# Nanobody design against ribosomal protein S27

The target is ribosomal protein S27 from Alphaproteobacteria: MLTALVLVCSIVATPDLRNCDALNARIVMLVPQAYESPVTCAMHGQAYLAETAIGRALSGNDRVKIVCLRQEALNELIAKLPNQ

The starting nanobody, numbered sequentially rather than by an antibody scheme: QVQLQESGGGLVQPGGSLRLSCAASGSDFSDYYVGWYRQPPGKQREWVATITKDGETYYADSVKGRFAISRDNAKNTVYLQMNDLKPEDTAVYYCNAFNADNLSWGQGTQVTVSS

Backbone model:
Amino acid sequence: MLTALVLVCSIVATPDLRNCDALNARIVMLVPQAYESPVTCAMHGQAYLAETAIGRALSGNDRVKIVCLRQEALNELIAKLPNQ
Amino acid sequence: QVQLQESGGGLVQPGGSLRLSCAASGSDFSDYYVGWYRQPPGKQREWVATITKDGETYYADSVKGRFAISRDNAKNTVYLQMNDLKPEDTAVYYCNAFNADNLSWGQGTQVTVSS
Repeated sequence: MLTALVLVCSIVATPDLRNCDALNARIVMLVPQAYESPVTCAMHGQAYLAETAIGRALSGNDRVKIVCLRQEALNELIAKLPNQ
Repeated sequence: QVQLQESGGGLVQPGGSLRLSCAASGSDFSDYYVGWYRQPPGKQREWVATITKDGETYYADSVKGRFAISRDNAKNTVYLQMNDLKPEDTAVYYCNAFNADNLSWGQGTQVTVSS
């Protein structure tokens, strides 16, 4: 089971999208749903963002990166997030 | 705007037990994924255990078989039962809760395991 992490990355901060991660992304969104496959997970991550005010307000400097994680990997990532 | 308050930390000898509580105030907690994290002295915060909104539990390898996470949705509280405590379990323990709209951290409770 996979959970989608949606990253809104700035091409100013991370010109190479490979360098964008949960610690340096402009926005980090967690889709509160588990999916069976990477394809389904990525598809729903993109659809989830598109349904939000954030997704509708993206600028030309924004790039979207979808990361699909098993629960344990997600939990380890959450440990590294800042307290705000 | 969910506020989390940890409690139950303290000083305990190796082999002892403690039970931590994470109480939420404000809204219903039942749709949240809730986890315990810890920050040992001088180290980065690390994941300990998680309970999903559906009651599934996950544990870091270092605590499997010794720690148990549970939730009581009627009391808006999540517990971490810590047994067979070791000096390396010494840390500030934080709870974290997230759902579709929110991700919140508690302020932390100190656990010290020392002889």

All structures and all effects of sequence changes described here are computed, not measured.

Variant 1. With K53->P in the binder's CDR2, predicted binding is essentially unchanged. K53 only grazes target P32, and the proline makes no lasting contact, so there seems to be little to lose here, although the binder shifts on the target. The starting design remains the reference, the best so far and the base for the next variant.

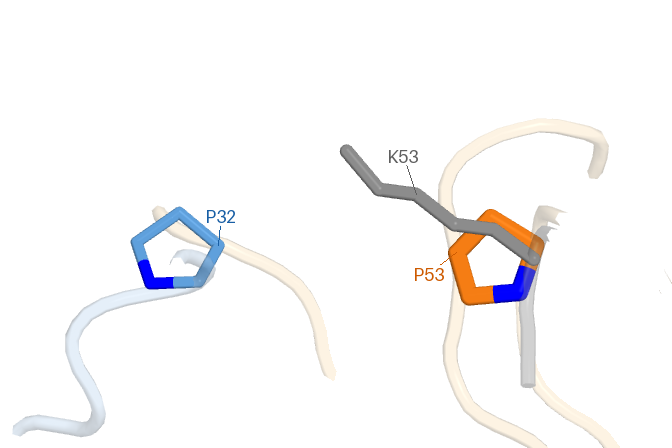
K53->P near target P32, with the old side chain in gray, the new one in orange and target residues in blue. Throughout, dashed lines are the polar contacts of just the one model drawn; only those that persist from model to model count as bonds in the text.

Variant 2. Y58->F in CDR2 and N96->R in CDR3 together reduce predicted binding. In the reference, Y58 lies against target Q71 and N96 just brushes target I78. The variant cannot be placed with confidence, so its contacts are unknown. Removing a hydroxyl or bringing a long, charged side chain near a hydrophobic residue could each be responsible. Neither swap is kept.

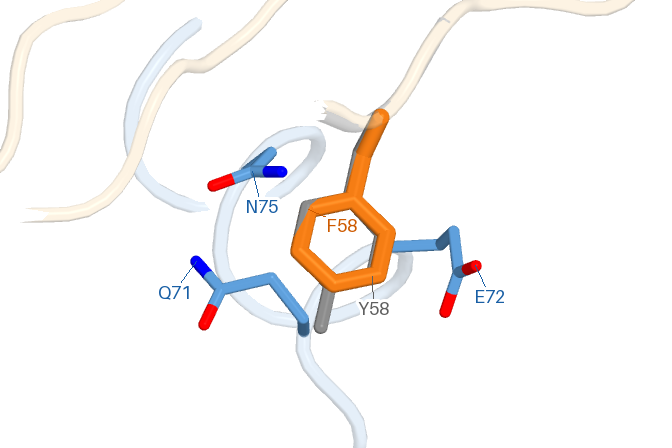
Y58->F laid onto the earlier design's pose, with target Q71, E72 and N75.

Variant 3. Pairing Y33->F in CDR1 with Y58->W is predicted to be harmful. Both tyrosines sit by target Q71, Y33 touching it lightly and Y58 packing against it. The replacements are still aromatic, but one lacks the hydroxyl and the other is bulkier. No reliable pose emerges to show which matters, and the reference stands.

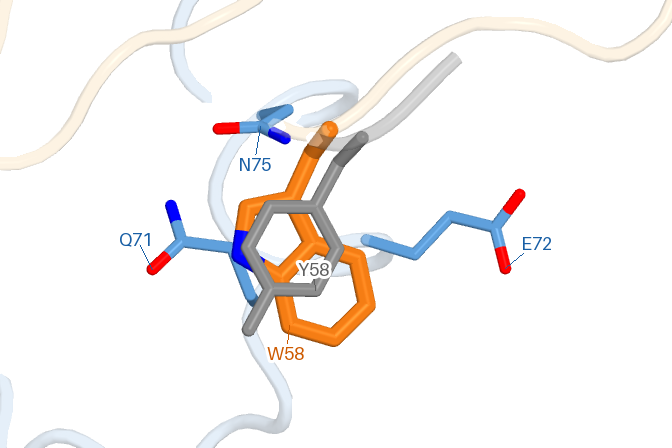
Y58->W with target Q71, E72 and N75.

Variant 4. N96->S and D101->I, both in CDR3, give a predicted gain. S96 grazes target I78 much as the asparagine did. D101 had no stable contact, whereas I101 packs against target I27, M29 and I54, a hydrophobic patch that plausibly suits it better than a charged residue. The pose shifts, binder A100 gains a backbone-to-backbone hydrogen bond with target L30, and binder L103 meets target L81. The visible changes center on the loop around 101, but the swaps are not tested apart. Both enter the new reference.

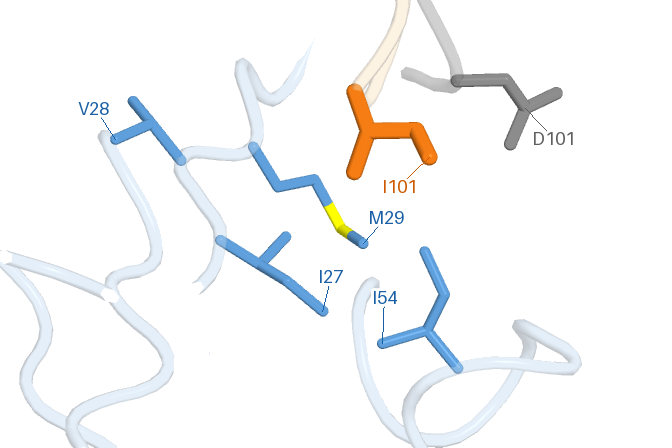
D101->I, with the old binder laid onto the new pose, beside target I27, V28, M29 and I54.

Variant 5. T52->F in CDR2 is predicted to stabilize the complex greatly. The threonine had no persistent partner, while the phenylalanine rests on target P32, Q33, A34 and Q71. Its broad ring probably covers a surface that the short side chain could not reach. Elsewhere, the backbones of binder I101 and L103 form hydrogen bonds with target Q84, and binder W105 packs on target A79, although binder R45 loses its hydrogen bond to target N83. F52 is carried forward.

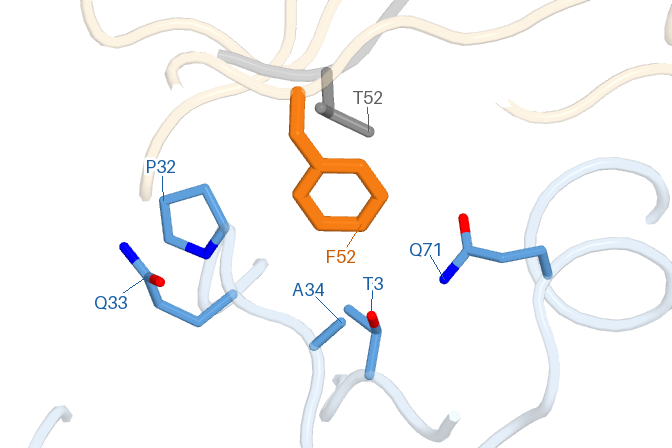
T52->F with target T3, P32, Q33, A34 and Q71.

Variant 6. Computed binding goes down sharply with Y33->I. In the current reference, Y33 is well engaged, packing on target L30, L74 and I78 and hydrogen bonding to target Q71 and N75. The variant has no dependable pose. Isoleucine is hydrophobic, but it is short and branches close to the backbone, so it may have the wrong reach or shape for this site. The swap is dropped.

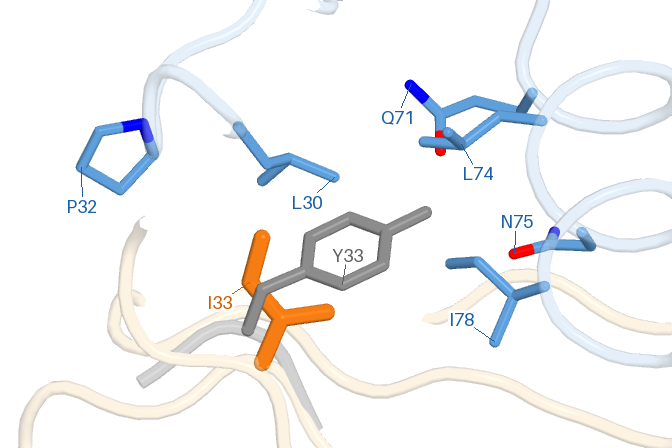
Y33->I with target L30, P32, Q71, L74, N75 and I78.

Variant 7. A100->F in CDR3 brings a large predicted loss. Like the alanine, F100 makes a backbone hydrogen bond with target L30 and packs on target Y48, so the contacts do not explain the result. A large ring may be hard to accommodate where the two backbones come so close. The reference keeps A100.

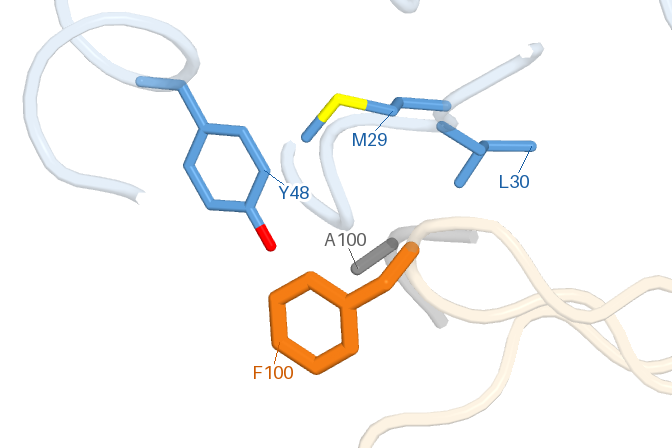
A100->F with target M29, L30 and Y48.

Variant 8. Y58->E with F98->W in CDR3 is predicted to be very harmful. E58 still lies against target Q71. F98 packs on target L30 and I78, and W98 extends this to L5, V28 and L81. Binder R45 regains its hydrogen bond to target N83, but binder W47 loses target E72, and binder F52 comes off target P32 and Q33. The larger ring may lever the CDR2 side away, or the new negative charge may be unwelcome near target E72. Both swaps are discarded.

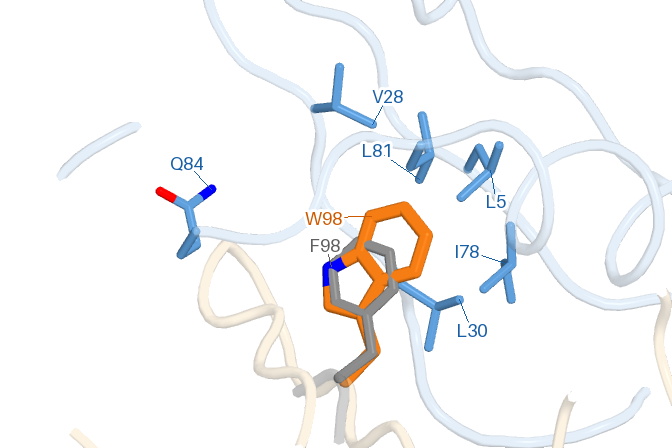
F98->W with target L5, V28, L30, I78, L81 and Q84.

Variant 9. F98->Y on its own strongly reduces predicted binding, and the binder no longer settles into a confident pose. The only addition is a hydroxyl on the ring that packs against target L30 and I78. Among these nonpolar side chains, it would probably lack both room and a hydrogen-bonding partner. F98 stays.

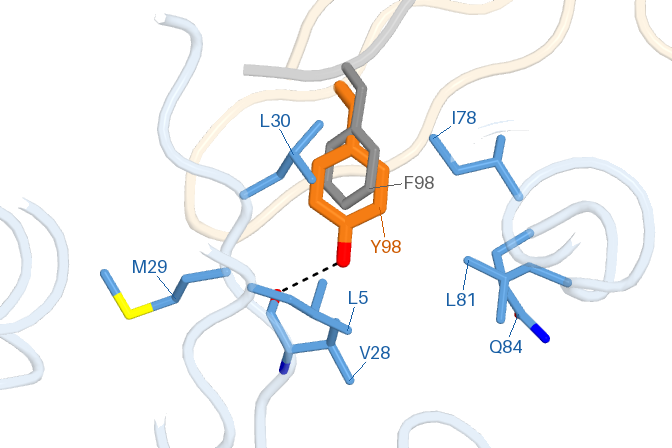
F98->Y with target L5, V28, M29, L30, I78, L81 and Q84.

Variant 10. T50->A in CDR2 and F98->M are together predicted to destabilize the complex severely. Alanine cannot make the side-chain hydrogen bond that T50 offers target N75, and methionine puts a flexible chain in place of the flat ring against target L30 and I78. With the pose uncertain and both changes made at once, the cost cannot be divided between them. The reference is retained.

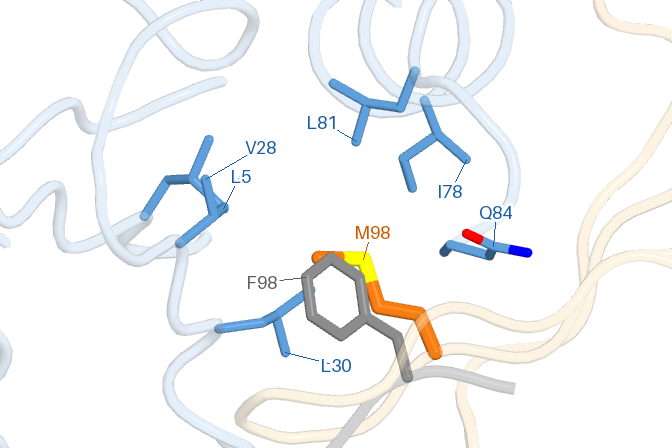
F98->M with target L5, V28, L30, I78, L81 and Q84.

Variant 11. Combining Y33->R with L103->I in CDR3 sends computed binding far down. No trustworthy pose is found, but arginine would bring a charge to where Y33 meets target L30, L74 and I78. L103 packs on target L81 and Q84 and pairs its backbone with that of Q84, an arrangement that isoleucine's different branching could disturb. Neither swap is adopted.

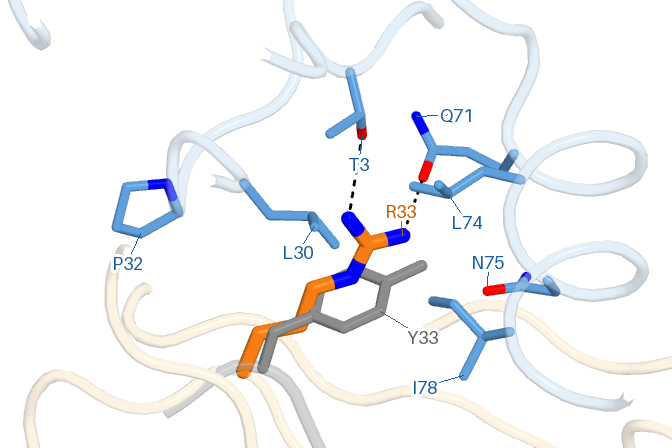
Y33->R with target T3, L30, P32, Q71, L74, N75 and I78.

Variant 12. I101->Q and N102->Q in CDR3 produce a predicted loss. Q101 keeps the isoleucine's contact with target I54, but gives up the packing on target M29 and the backbone hydrogen bond to target Q84. Position 102 only skims Q84 before and after, and binder Y58 picks up target M1. The looser contact at 101 may contribute, though lengthening 102 could matter too. The reference does not change.

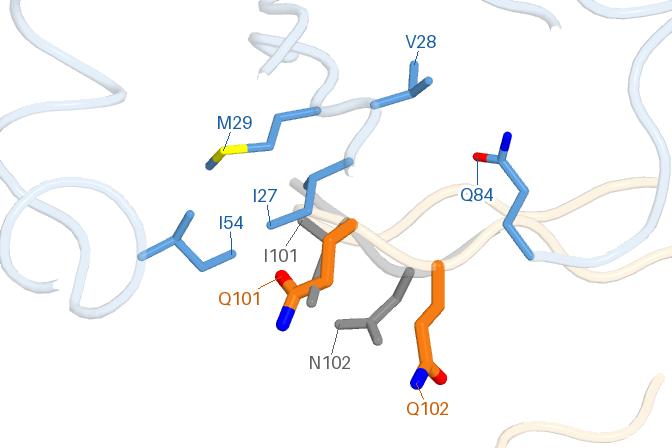
I101->Q and N102->Q with target I27, V28, M29, I54 and Q84.

Variant 13. Predicted binding is improved by Y33->M together with I101->N. M33 gives up the tyrosine's hydrogen bonds to target Q71 and N75 and its contact with I78, but stays on L30 and L74 and adds P32. Meanwhile binder Y37 hydrogen bonds to target N75, binder K53 packs on target Q33, and binder L103 reaches target I78. The unbranched, flexible methionine may let these neighbors settle closer. N101 retains only target I54, just as Q101 did, so the contacts lost there cannot alone explain variant 12. Neither swap can be credited separately, and both go into the new reference.

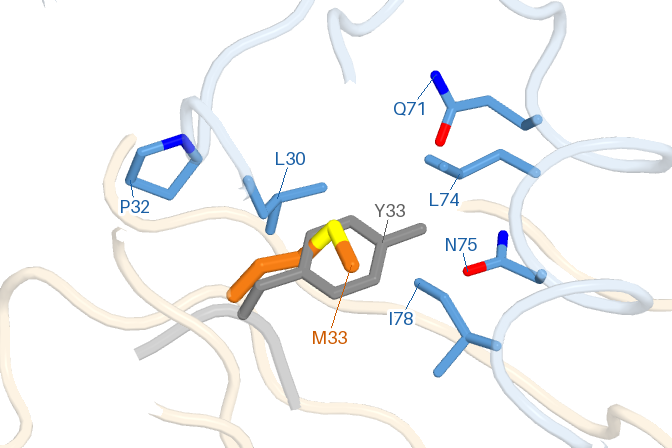
Y33->M with target L30, P32, Q71, L74, N75 and I78.

Variant 14. F52->H plus Y58->W leads to a steep predicted loss. The smaller, more polar histidine only grazes target P32 and Q71, where F52 packed on Q33, A34 and Q71. W58 stays on target Q71 and trades M1 for E72. In the binder's framework, R45 gains hydrogen bonds to target L81 and N83, and W47 meets target E76. However, binder Y37, K53 and N99 lose their contacts with target N75, Q33 and Y48, respectively. Weaker packing at 52 would fit variant 5, but W58 may share the cost. Both are set aside.

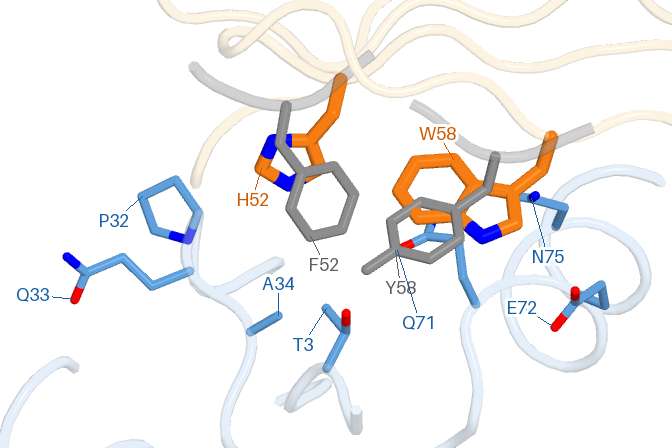
F52->H and Y58->W with target T3, P32, Q33, A34, Q71, E72 and N75.

Variant 15. With F98->W and N99->F in CDR3, predicted binding is much reduced. W98 again spreads from target L30 and I78 to L5, V28 and L81, while binder L103 loses target I78. F99 packs on target P32 in place of the asparagine's hydrogen bond to target Y48. Crowding at 98 and the missing bond are both plausible causes. As in variant 8, wider contact by the tryptophan does not translate into a better design, and the reference holds.

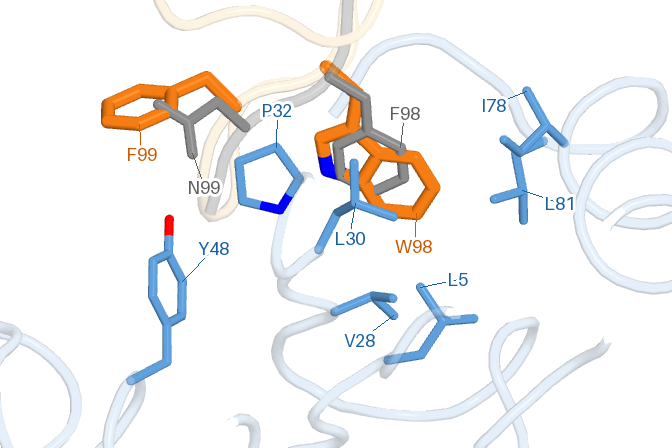
F98->W and N99->F with target L5, V28, L30, P32, Y48, I78 and L81.

Variant 16. F98->M with N101->S is predicted to destabilize the complex greatly, leaving no confident pose. The swaps remove the ring that packs on target L30 and I78 and shorten the side chain touching target I54. The shared M98 makes it a suspect both here and in variant 10, though it is never tested alone. Neither swap is retained.

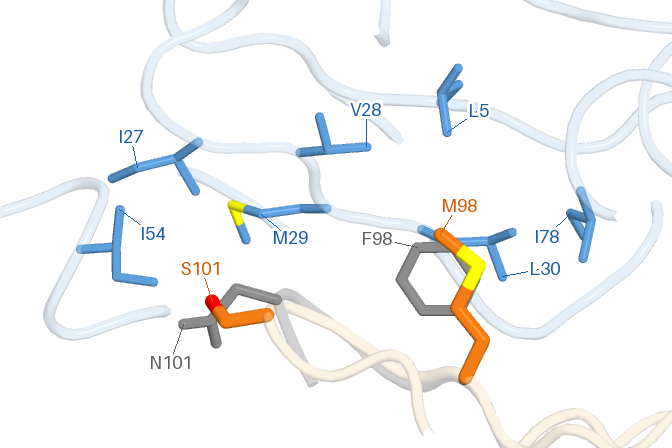
F98->M and N101->S with target L5, I27, V28, M29, L30, I54 and I78.

The best design overall is variant 13, which has a confidently modelled interface and far better predicted binding than the start. It differs from the start by Y33->M, T52->F, N96->S and D101->N: QVQLQESGGGLVQPGGSLRLSCAASGSDFSDYMVGWYRQPPGKQREWVATIFKDGETYYADSVKGRFAISRDNAKNTVYLQMNDLKPEDTAVYYCSAFNANNLSWGQGTQVTVSS

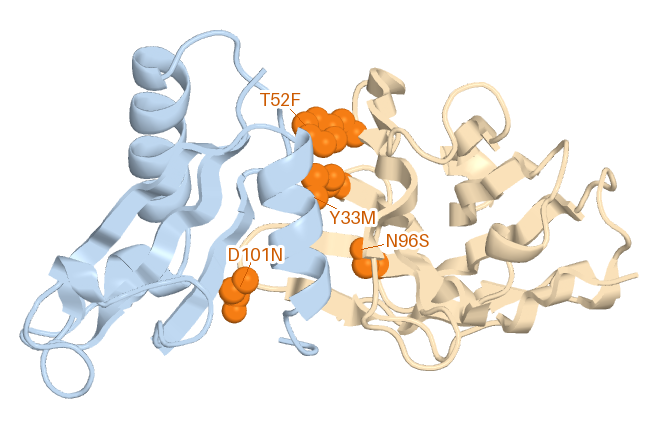
The whole final complex, with the target in pale blue, the binder in pale orange and side chains that differ from the start as orange spheres.

The predictions favor a binder that covers the target's hydrophobic surface around L30, L74 and I78 with closely fitted side chains. The clearest preferences are for phenylalanine at binder 52, over target Q33, A34 and Q71, and at binder 98, against target L30 and I78. At binder 33, methionine appears in the best design and tyrosine is workable, so hydrogen bonding from this position seems dispensable.

In the rest of CDR3, the predictions favor a small A100 whose backbone pairs with target L30. The best design also has N99 hydrogen bonded to target Y48, and L103 packed on target I78 and L81 with its backbone bonded to Q84. At binder 101, beside target I54, uncharged isoleucine and asparagine each feature in a predicted gain, so a hydrophobic residue is not required. Binder T50 and Y37 supply hydrogen bonds to target N75, while framework residues R45, W47 and W105, never varied, contact the target's C-terminal stretch.

The predictions argue against isoleucine at binder 33, a large ring at 100 and an added hydroxyl at 98, each costly on its own. Tryptophan or methionine at 98, arginine at 33, histidine at 52 and replacements for Y58 appear only in paired swaps with reduced predicted binding, so the case against them is less direct. Throughout, the predictions favor side chains that fit without displacing their neighbors over those that merely touch more of the target.